The target is a peptidoglycan-binding protein from an unclassified Ruegeria: MTKRTAAEDKARNEEVGLQLDQPTRQRVEETLTRLGYDAGPSDGVFDDRTRTAIRGFQKEWHFVETGYLDEVTFVRLLAIGIY

The starting binder is an antibody Fv: VH: QVQLQQSGPGLVKPSGTLSLTCAVSGASLSNWIMWSWVRQSPGRGLEWIGGILMARFTFYSPSLKSRVTMSVDQPKNQFSLHLTSVTAADTAVYYCARREYNDDYWGQGTLVTVSS VL: DIQLTQSPSSLSVSVGDRVTITCRASQAISFMLAWYQQKPGKAPKLLLYAADKLQSGVPSRFSGSGSGTDFTLTISSLQPEDFATYYCQHGDEYVFFGGGTKVEIK

Predicted starting complex, target first:
Amino acid sequence: MTKRTAAEDKARNEEVGLQLDQPTRQRVEETLTRLGYDAGPSDGVFDDRTRTAIRGFQKEWHFVETGYLDEVTFVRLLAIGIY
Amino acid sequence: QVQLQQSGPGLVKPSGTLSLTCAVSGASLSNWIMWSWVRQSPGRGLEWIGGILMARFTFYSPSLKSRVTMSVDQPKNQFSLHLTSVTAADTAVYYCARREYNDDYWGQGTLVTVSS
Amino acid sequence: DIQLTQSPSSLSVSVGDRVTITCRASQAISFMLAWYQQKPGKAPKLLLYAADKLQSGVPSRFSGSGSGTDFTLTISSLQPEDFATYYCQHGDEYVFFGGGTKVEIK
């Protein structure tokens, strides 16, 4: 049984609410990789390496380290990935 | 090839609404990219007005957000700017623009004059 | 809210001169800075992104440096086509431009 904090549950629900399709999830993994995080393969499947990469991004940019794409994490990641 | 073509009136009366449209060919507005409006005036230089990310998320400059809205017409692959309650300070050349990681695309520019 | 302060606001220089333009952010922005060149009547043109990376087709005499708050655009030997106005730009979900630096013939 995996236990999540309230913050993790909230962020996981926000990620579900984004309704990301597979190409969108692939772009997230590609962007994390280009920014220097080990996100695993960019195949649109968010695995443990992807979650660790998201936490690393959140830590570096002073967000709560949930490992899930809440709206603010998702928007920041895409906006920064332009640079 | 991505191309941005602007349209809209170049003259707006004070207290009116400035409205411009950017038609995009060669890329989809629902893709990964922030599609933006930027303006330029002699007094303030370049000023970002706002953007739409993935045709879903809007971001407006804090100084303008009370007067600005942006919208997308996905079937026509167009995005639009609306700026309300205009004054002479809003006279500027308006550009739609988008930035890819290592590329940059701008519309042709539209001079909008706010005059009584 | 982030302010970008460029200096100088203008330069009078000769062909062949080394030109240095600075941009200071009001708070740390890491490498998240771009440089644009603009000629009269034209849209701005991206020169550098991510503080120090050259856009495709930009001559190698252009270079960028810096991170955090202090950034520099350098033109190692100015050419006639380089007389223009230069802007720094920072963005995440919001975008900010510097006030510009006009580089003009002496």

The site is mostly helical. It combines hydrophobic residues, including L35, W61, F74, V75, L78, I80, I82 and the terminal Y83, with the charges of R27, E30, R34, E60, E71 and R76. Target residues have no prefix, while H: and L: mark the antibody's heavy and light chains, each numbered sequentially. The structures are computed, so every effect on binding is a prediction, not a measurement. Each mutant is made from the incumbent, the best design so far, and compared with it.

## Mutant 1

H:W32 rests against R27 and L78, and L:G91 grazes Y83. What does H:W32L + L:G91V do?

By the model, the mutant is less likely to bind, so the start remains the incumbent. No reliable pose emerges, leaving no contacts to explain the loss or to separate the two substitutions.

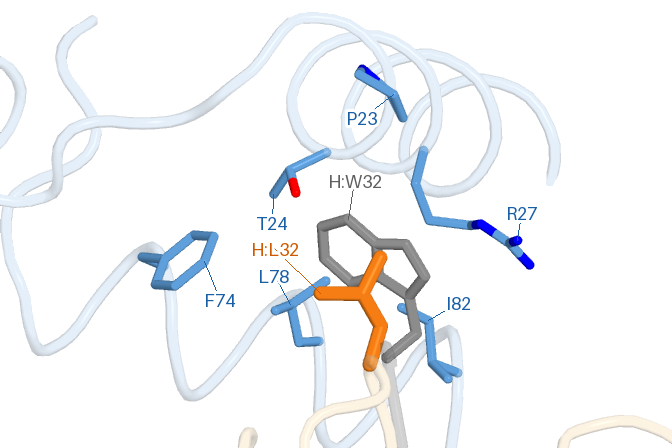
H:W32L near T24, R27 and L78, with the old side chain gray, the new one orange and target residues blue. Dashes in these pictures mark polar contacts in a single prediction; the text goes by what most predictions agree on, which may be fewer bonds.

## Mutant 2

H:M34 only brushes I82, as L:S30 does W61. How does H:M34L + L:S30K fare?

The model finds it more likely to bind, and both substitutions carry forward. The leucine lies lightly against I82 and Y83, while the lysine reaches E60. That new salt bridge is a plausible source of the gain, though neither change is tested alone.

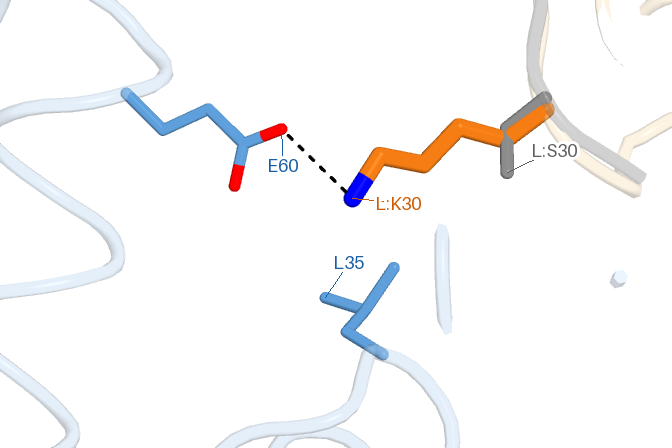
L:S30K beside L35 and E60, with the old binder laid onto the new pose.

## Mutant 3

H:W32 now contacts T24, R27, L78 and G81, and L:G91 still grazes Y83. What follows from H:W32F + L:G91R?

Binding becomes less likely in the model, and the pair is dropped. Phenylalanine keeps T24 and L78 but trades R27 and G81 for L20 and F74. Arginine presses against Y83, where a long, charged side chain may fit poorly in glycine's place.

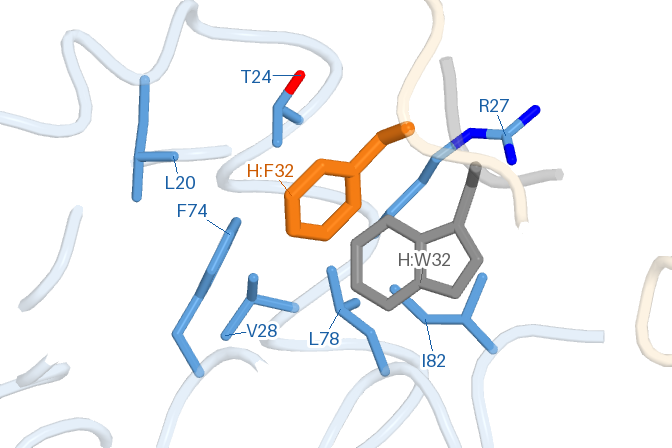
H:W32F among L20, T24, R27, F74 and L78.

## Mutant 4

In CDR-H3, H:Y101 leans on R34 and shares a backbone hydrogen bond with I82. What is the effect of H:Y101R?

The predicted likelihood of binding is about the same, so the incumbent stays. Arginine keeps both contacts, adds packing with I82 and Y83, and forms a salt bridge with E30, while L:Q89 gains a hydrogen bond to Y83. Repulsion from nearby R27 and R34 may cancel these gains.

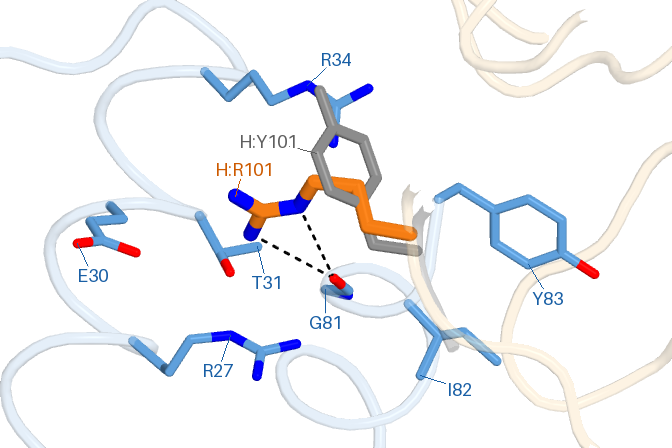
H:Y101R with R27, E30, R34, I82 and Y83.

## Mutant 5

L:K30 pairs with E60. What happens with L:K30P?

This mutant is less likely to bind, by the model, and is set aside. Proline touches L35 but cannot form the salt bridge, which suggests that the charge pair matters. Its ring may also constrain CDR-L1.

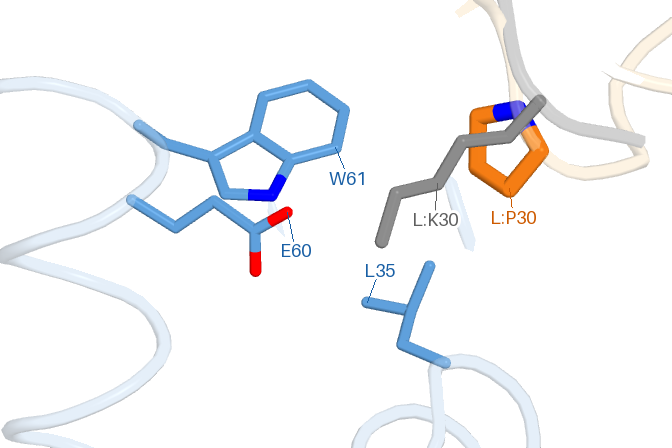
L:K30P near L35, E60 and W61.

## Mutant 6

H:Y101 contacts R34 and the I82 backbone, while L:D92 now only skims R76, A79 and Y83. How does H:Y101R + L:D92T compare?

It is predicted to be more likely to bind and becomes the incumbent. Arginine retains the backbone bond and lies against R34, I82 and Y83. Threonine settles against W61, R76 and I80, and both L:Q89 and the L:G91 backbone gain hydrogen bonds to Y83. Since arginine alone changes little, threonine appears to make the difference, perhaps because a neutral side chain suits W61 and I80 better than a carboxylate.

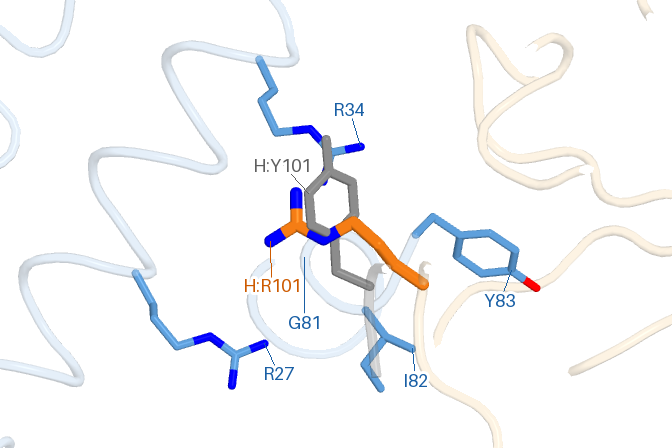
H:Y101R beside R34, G81, I82 and Y83.

## Mutant 7

The L:G91 backbone bonds to Y83, and L:T92 meets W61, R76 and I80. What comes of L:G91W + L:T92W?

The model rates binding less likely, and neither is kept. L:W91 retains the bond and contacts A79, I82 and Y83, while L:W92 adds the target's F57. However, L:Q89 loses its bond to Y83 and L:E93 leaves V75, so two large rings may distort the fit of CDR-L3.

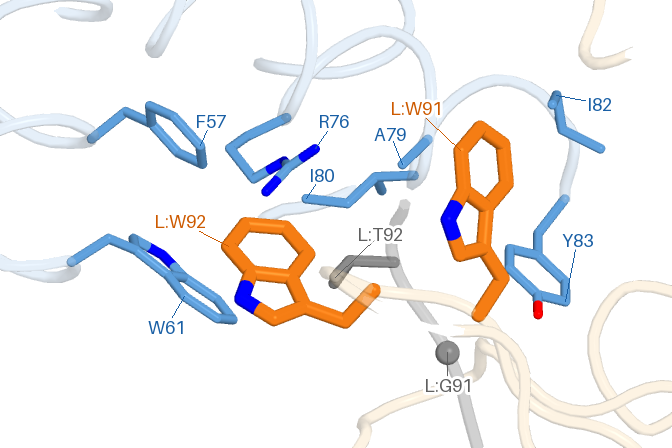
L:G91W + L:T92W among W61, R76, A79, I80 and Y83.

## Mutant 8

H:W32 spans T24, R27, F74 and L78. What does H:W32L do alone?

It makes binding more likely, by the model, and is carried forward. Leucine keeps only T24 and L78, so added contact cannot explain the gain; a smaller hydrophobic side chain may simply seat more easily. This casts suspicion on L:G91V in mutant 1, although the background differs.

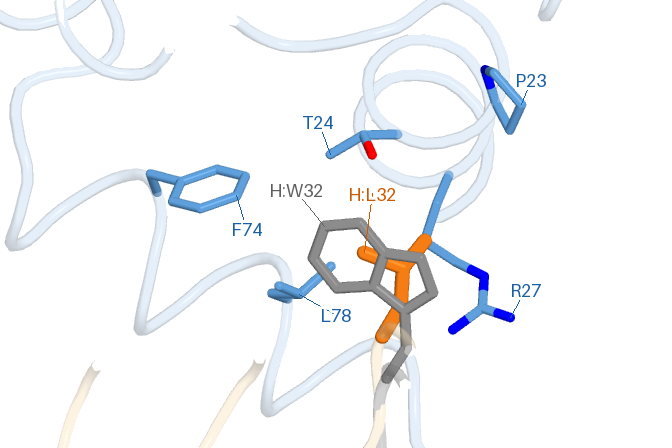
H:W32L with T24, R27, F74 and L78.

## Mutant 9

H:F57 covers E71 and V75, while L:F31 nestles among R34, L35, I80 and Y83. How does H:F57K + L:F31L turn out?

The incumbent holds, as the mutant is predicted to be less likely to bind. Lysine pairs with E71 but gives up V75, and leucine finds no lasting contact. A salt bridge apparently cannot repay the packing lost with two aromatic rings.

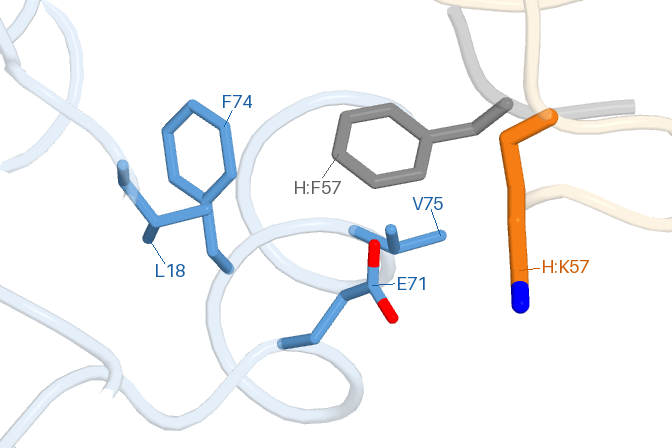
H:F57K near E71, F74 and V75.

## Mutant 10

With H:F57 still against E71 and V75, what does H:F57H change?

Modelled binding is less likely, and phenylalanine stays. Histidine keeps both contacts and hydrogen-bonds to E71, which also gains a salt bridge from H:R56. The contacts do not explain the loss, though burying a more polar ring against V75 could be costly.

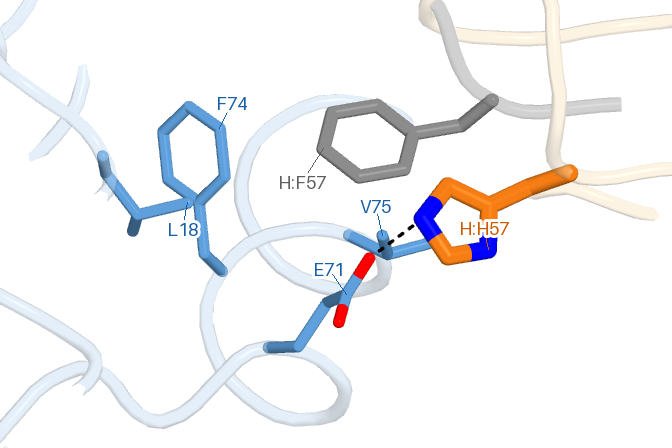
H:F57H beside E71, F74 and V75.

## Mutant 11

H:F57 meets E71 and V75, and L:F31 meets R34, L35, I80 and Y83. What about H:F57D + L:F31Y?

By the model, this pair is far less likely to bind, and it is discarded. Aspartate scarcely reaches V75. Tyrosine bonds to the backbones of R34 and L35 but leaves I80 and Y83, and L:M32 also loses Y83. Reduced hydrophobic packing on both chains, with an acid placed near E71, may account for the large drop.

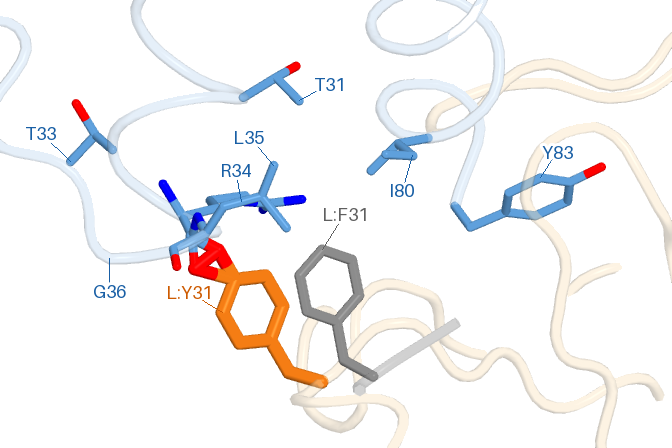
L:F31Y with R34, L35, I80 and Y83.

## Mutant 12

H:R101 contacts R34, I82 and Y83 and bonds to the G81 and I82 backbones; L:K30 pairs with E60. What results from H:R101N + L:K30S?

The computed chance of binding falls, so the incumbent remains. Asparagine keeps only the backbone bond to I82, serine has no stable partner, and L:F31 loses I80. Both new side chains are probably too short to replace the old contacts.

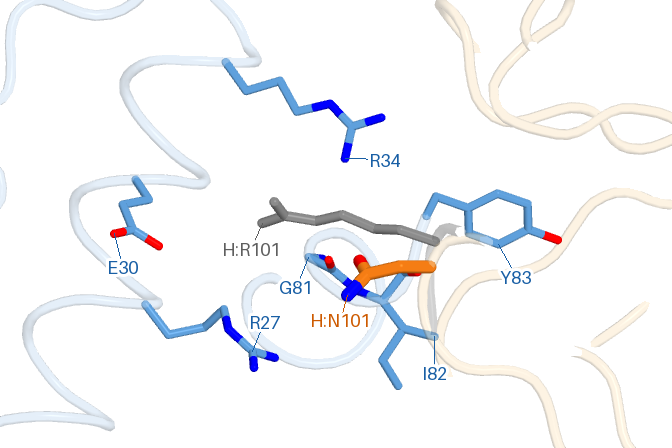
H:R101N near R34, G81, I82 and Y83.

## Mutant 13

L:E93 lies along V75 and R76, forming a salt bridge with the latter. Does L:E93D alter the prediction?

It does: the mutant is less likely to bind and is not kept. Aspartate preserves the bridge but loses V75, and H:R101 slips off R34. Glutamate's extra methylene seems to supply useful reach and packing.

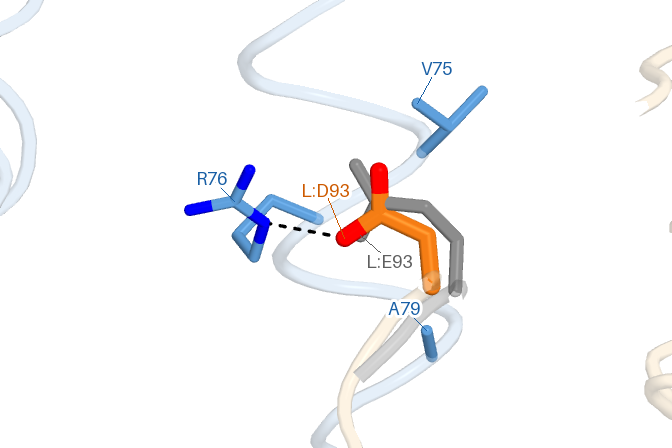
L:E93D beside V75, R76 and A79.

## Mutant 14

H:R99 rests on Y83, and H:R101 engages G81, I82 and Y83 close to the like charges of R27 and R34. How does H:R99V + H:R101D fare?

The model judges it less likely to bind, and both arginines stay. Aspartate gains a salt bridge with R34 and keeps Y83 but loses the backbone bonds. Valine only brushes I82 and Y83, while L:F31 and L:M32 lose Y83. A looser hold on the target's C-terminus probably outweighs the better charge match.

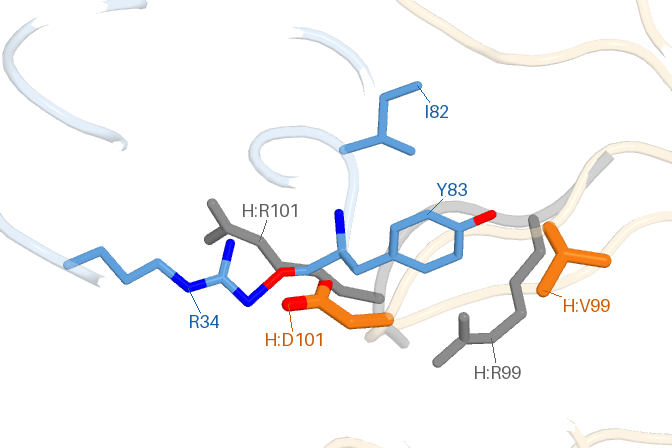
H:R99V + H:R101D with R34, I82 and Y83, the old binder laid onto the new pose.

## Mutant 15

H:E100 forms a salt bridge with R27, and L:F31 touches R34, L35, I80 and Y83. What does H:E100F + L:F31Y bring?

Binding is about as likely as before, by the model, and the incumbent stands. H:F100 replaces the bridge with packing against R27 and I82, while L:Y31 merely skims R34 and L35. New backbone hydrogen bonds, from H:L32 to R27 and L:T92 to Y83, may help offset other contacts lost around Y83.

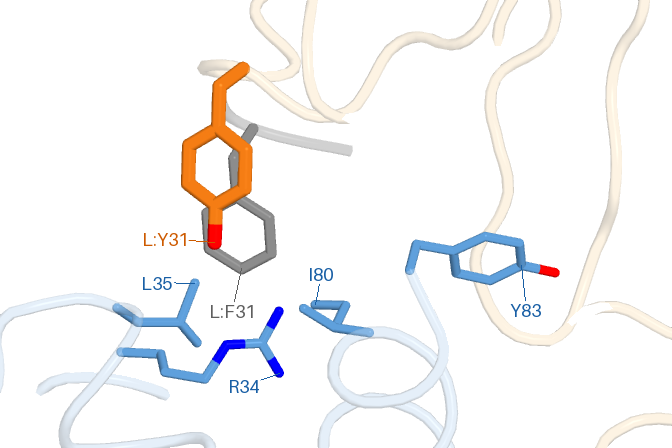
L:F31Y near R34, L35, I80 and Y83.

## Mutant 16

H:I33 has no persistent target contact, and H:E100 pairs with R27. Where does H:I33G + H:E100Y land?

The model sees little change in the likelihood of binding, and neither substitution is adopted. Tyrosine lies against I82, which glycine just grazes. Packing there may compensate for the missing salt bridge, as in the previous mutant.

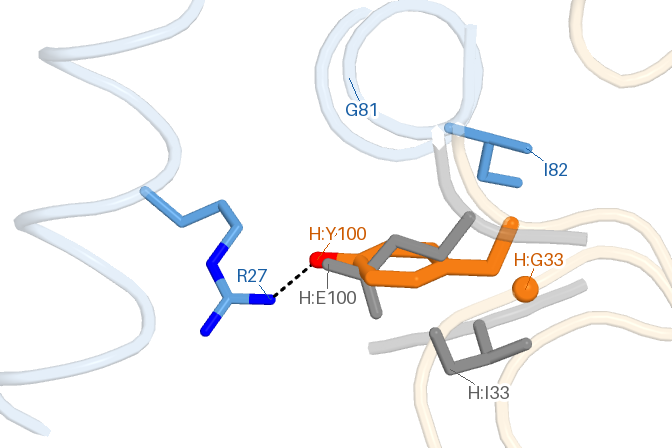
H:I33G + H:E100Y with R27, G81 and I82.

## Mutant 17

H:L34 hardly reaches I82, while H:E100 bridges to R27. What is the effect of H:L34F + H:E100D?

The mutant is more likely to bind, by the model, and takes over as incumbent. Phenylalanine packs against I82, and aspartate keeps the R27 bridge. Elsewhere L:K30 gains L35 and H:R101 loses its packing with R34. The larger ring plausibly fills space beside I82, though the two contributions cannot be separated.

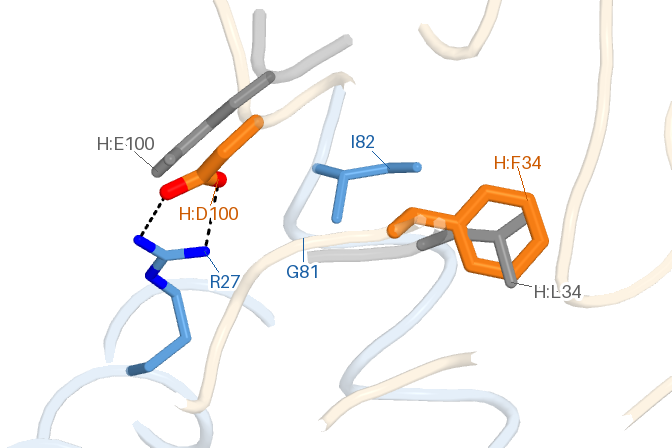
H:L34F + H:E100D beside R27, G81 and I82.

## Mutant 18

H:F59 sits on V75, and the L:G91 backbone bonds to Y83. What happens with H:F59V + L:G91Y?

Predicted binding becomes far less likely, and the pair is rejected. Valine nearly loses V75, while tyrosine touches Y83 without the hydrogen bond. H:M54 also leaves L78, and the bridges from H:D100 to R27 and H:R101 to E30 disappear. Such scattered losses suggest that the whole interface shifts.

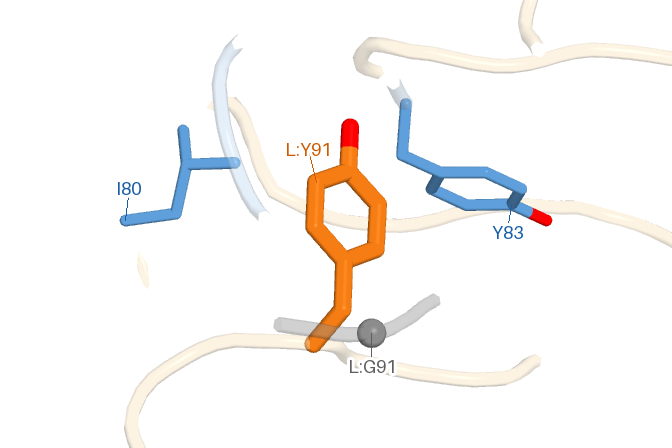
L:G91Y next to I80 and Y83.

## What the target wants

The best design overall is mutant 17, which the model finds far more likely to bind than the start. It carries H:W32L + H:M34F + H:E100D + H:Y101R + L:S30K + L:D92T.

Its sequence is: VH: QVQLQQSGPGLVKPSGTLSLTCAVSGASLSNLIFWSWVRQSPGRGLEWIGGILMARFTFYSPSLKSRVTMSVDQPKNQFSLHLTSVTAADTAVYYCARRDRNDDYWGQGTLVTVSS VL: DIQLTQSPSSLSVSVGDRVTITCRASQAIKFMLAWYQQKPGKAPKLLLYAADKLQSGVPSRFSGSGSGTDFTLTISSLQPEDFATYYCQHGTEYVFFGGGTKVEIK

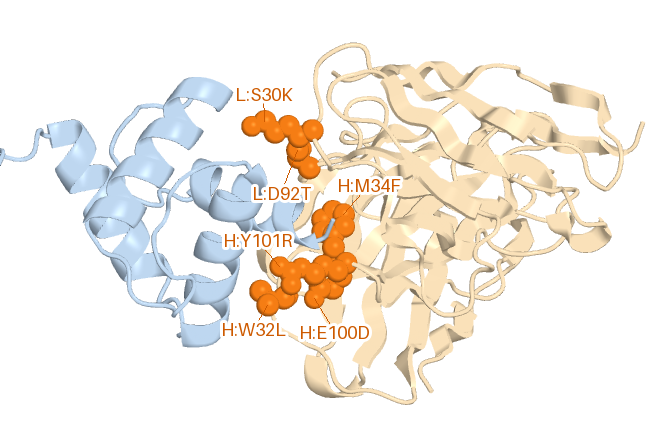
The final complex, with the target pale blue, the binder pale orange and side chains that differ from the start as orange spheres.

The predictions favor hydrophobic cover for F74, V75 and L78, supplied by H:L32, H:L53, H:M54, H:F57 and H:F59. Leucine is preferred to tryptophan at H:32, and phenylalanine to histidine at H:57. They also favor enclosing the target's end, from I80 to Y83, with H:F34, H:R99, H:R101, L:F31 and L:M32, backed by hydrogen bonds involving the backbone. A small, neutral L:T92 suits the surface beside W61.

Around this core, the favored design matches charges: L:K30 with E60, H:D100 with R27, H:R101 with E30, and L:E93, long enough to reach V75 too, with R76. H:100 appears more tolerant, since mutants with aromatic residues there come out about even.

The predictions argue against trading aromatic packing for charge at H:57, shortening H:R101 or L:E93, and removing the lysine at L:30. They also favor leaving L:G91 alone: every mutant that enlarges it is less likely to bind in the model, although each carries a second substitution.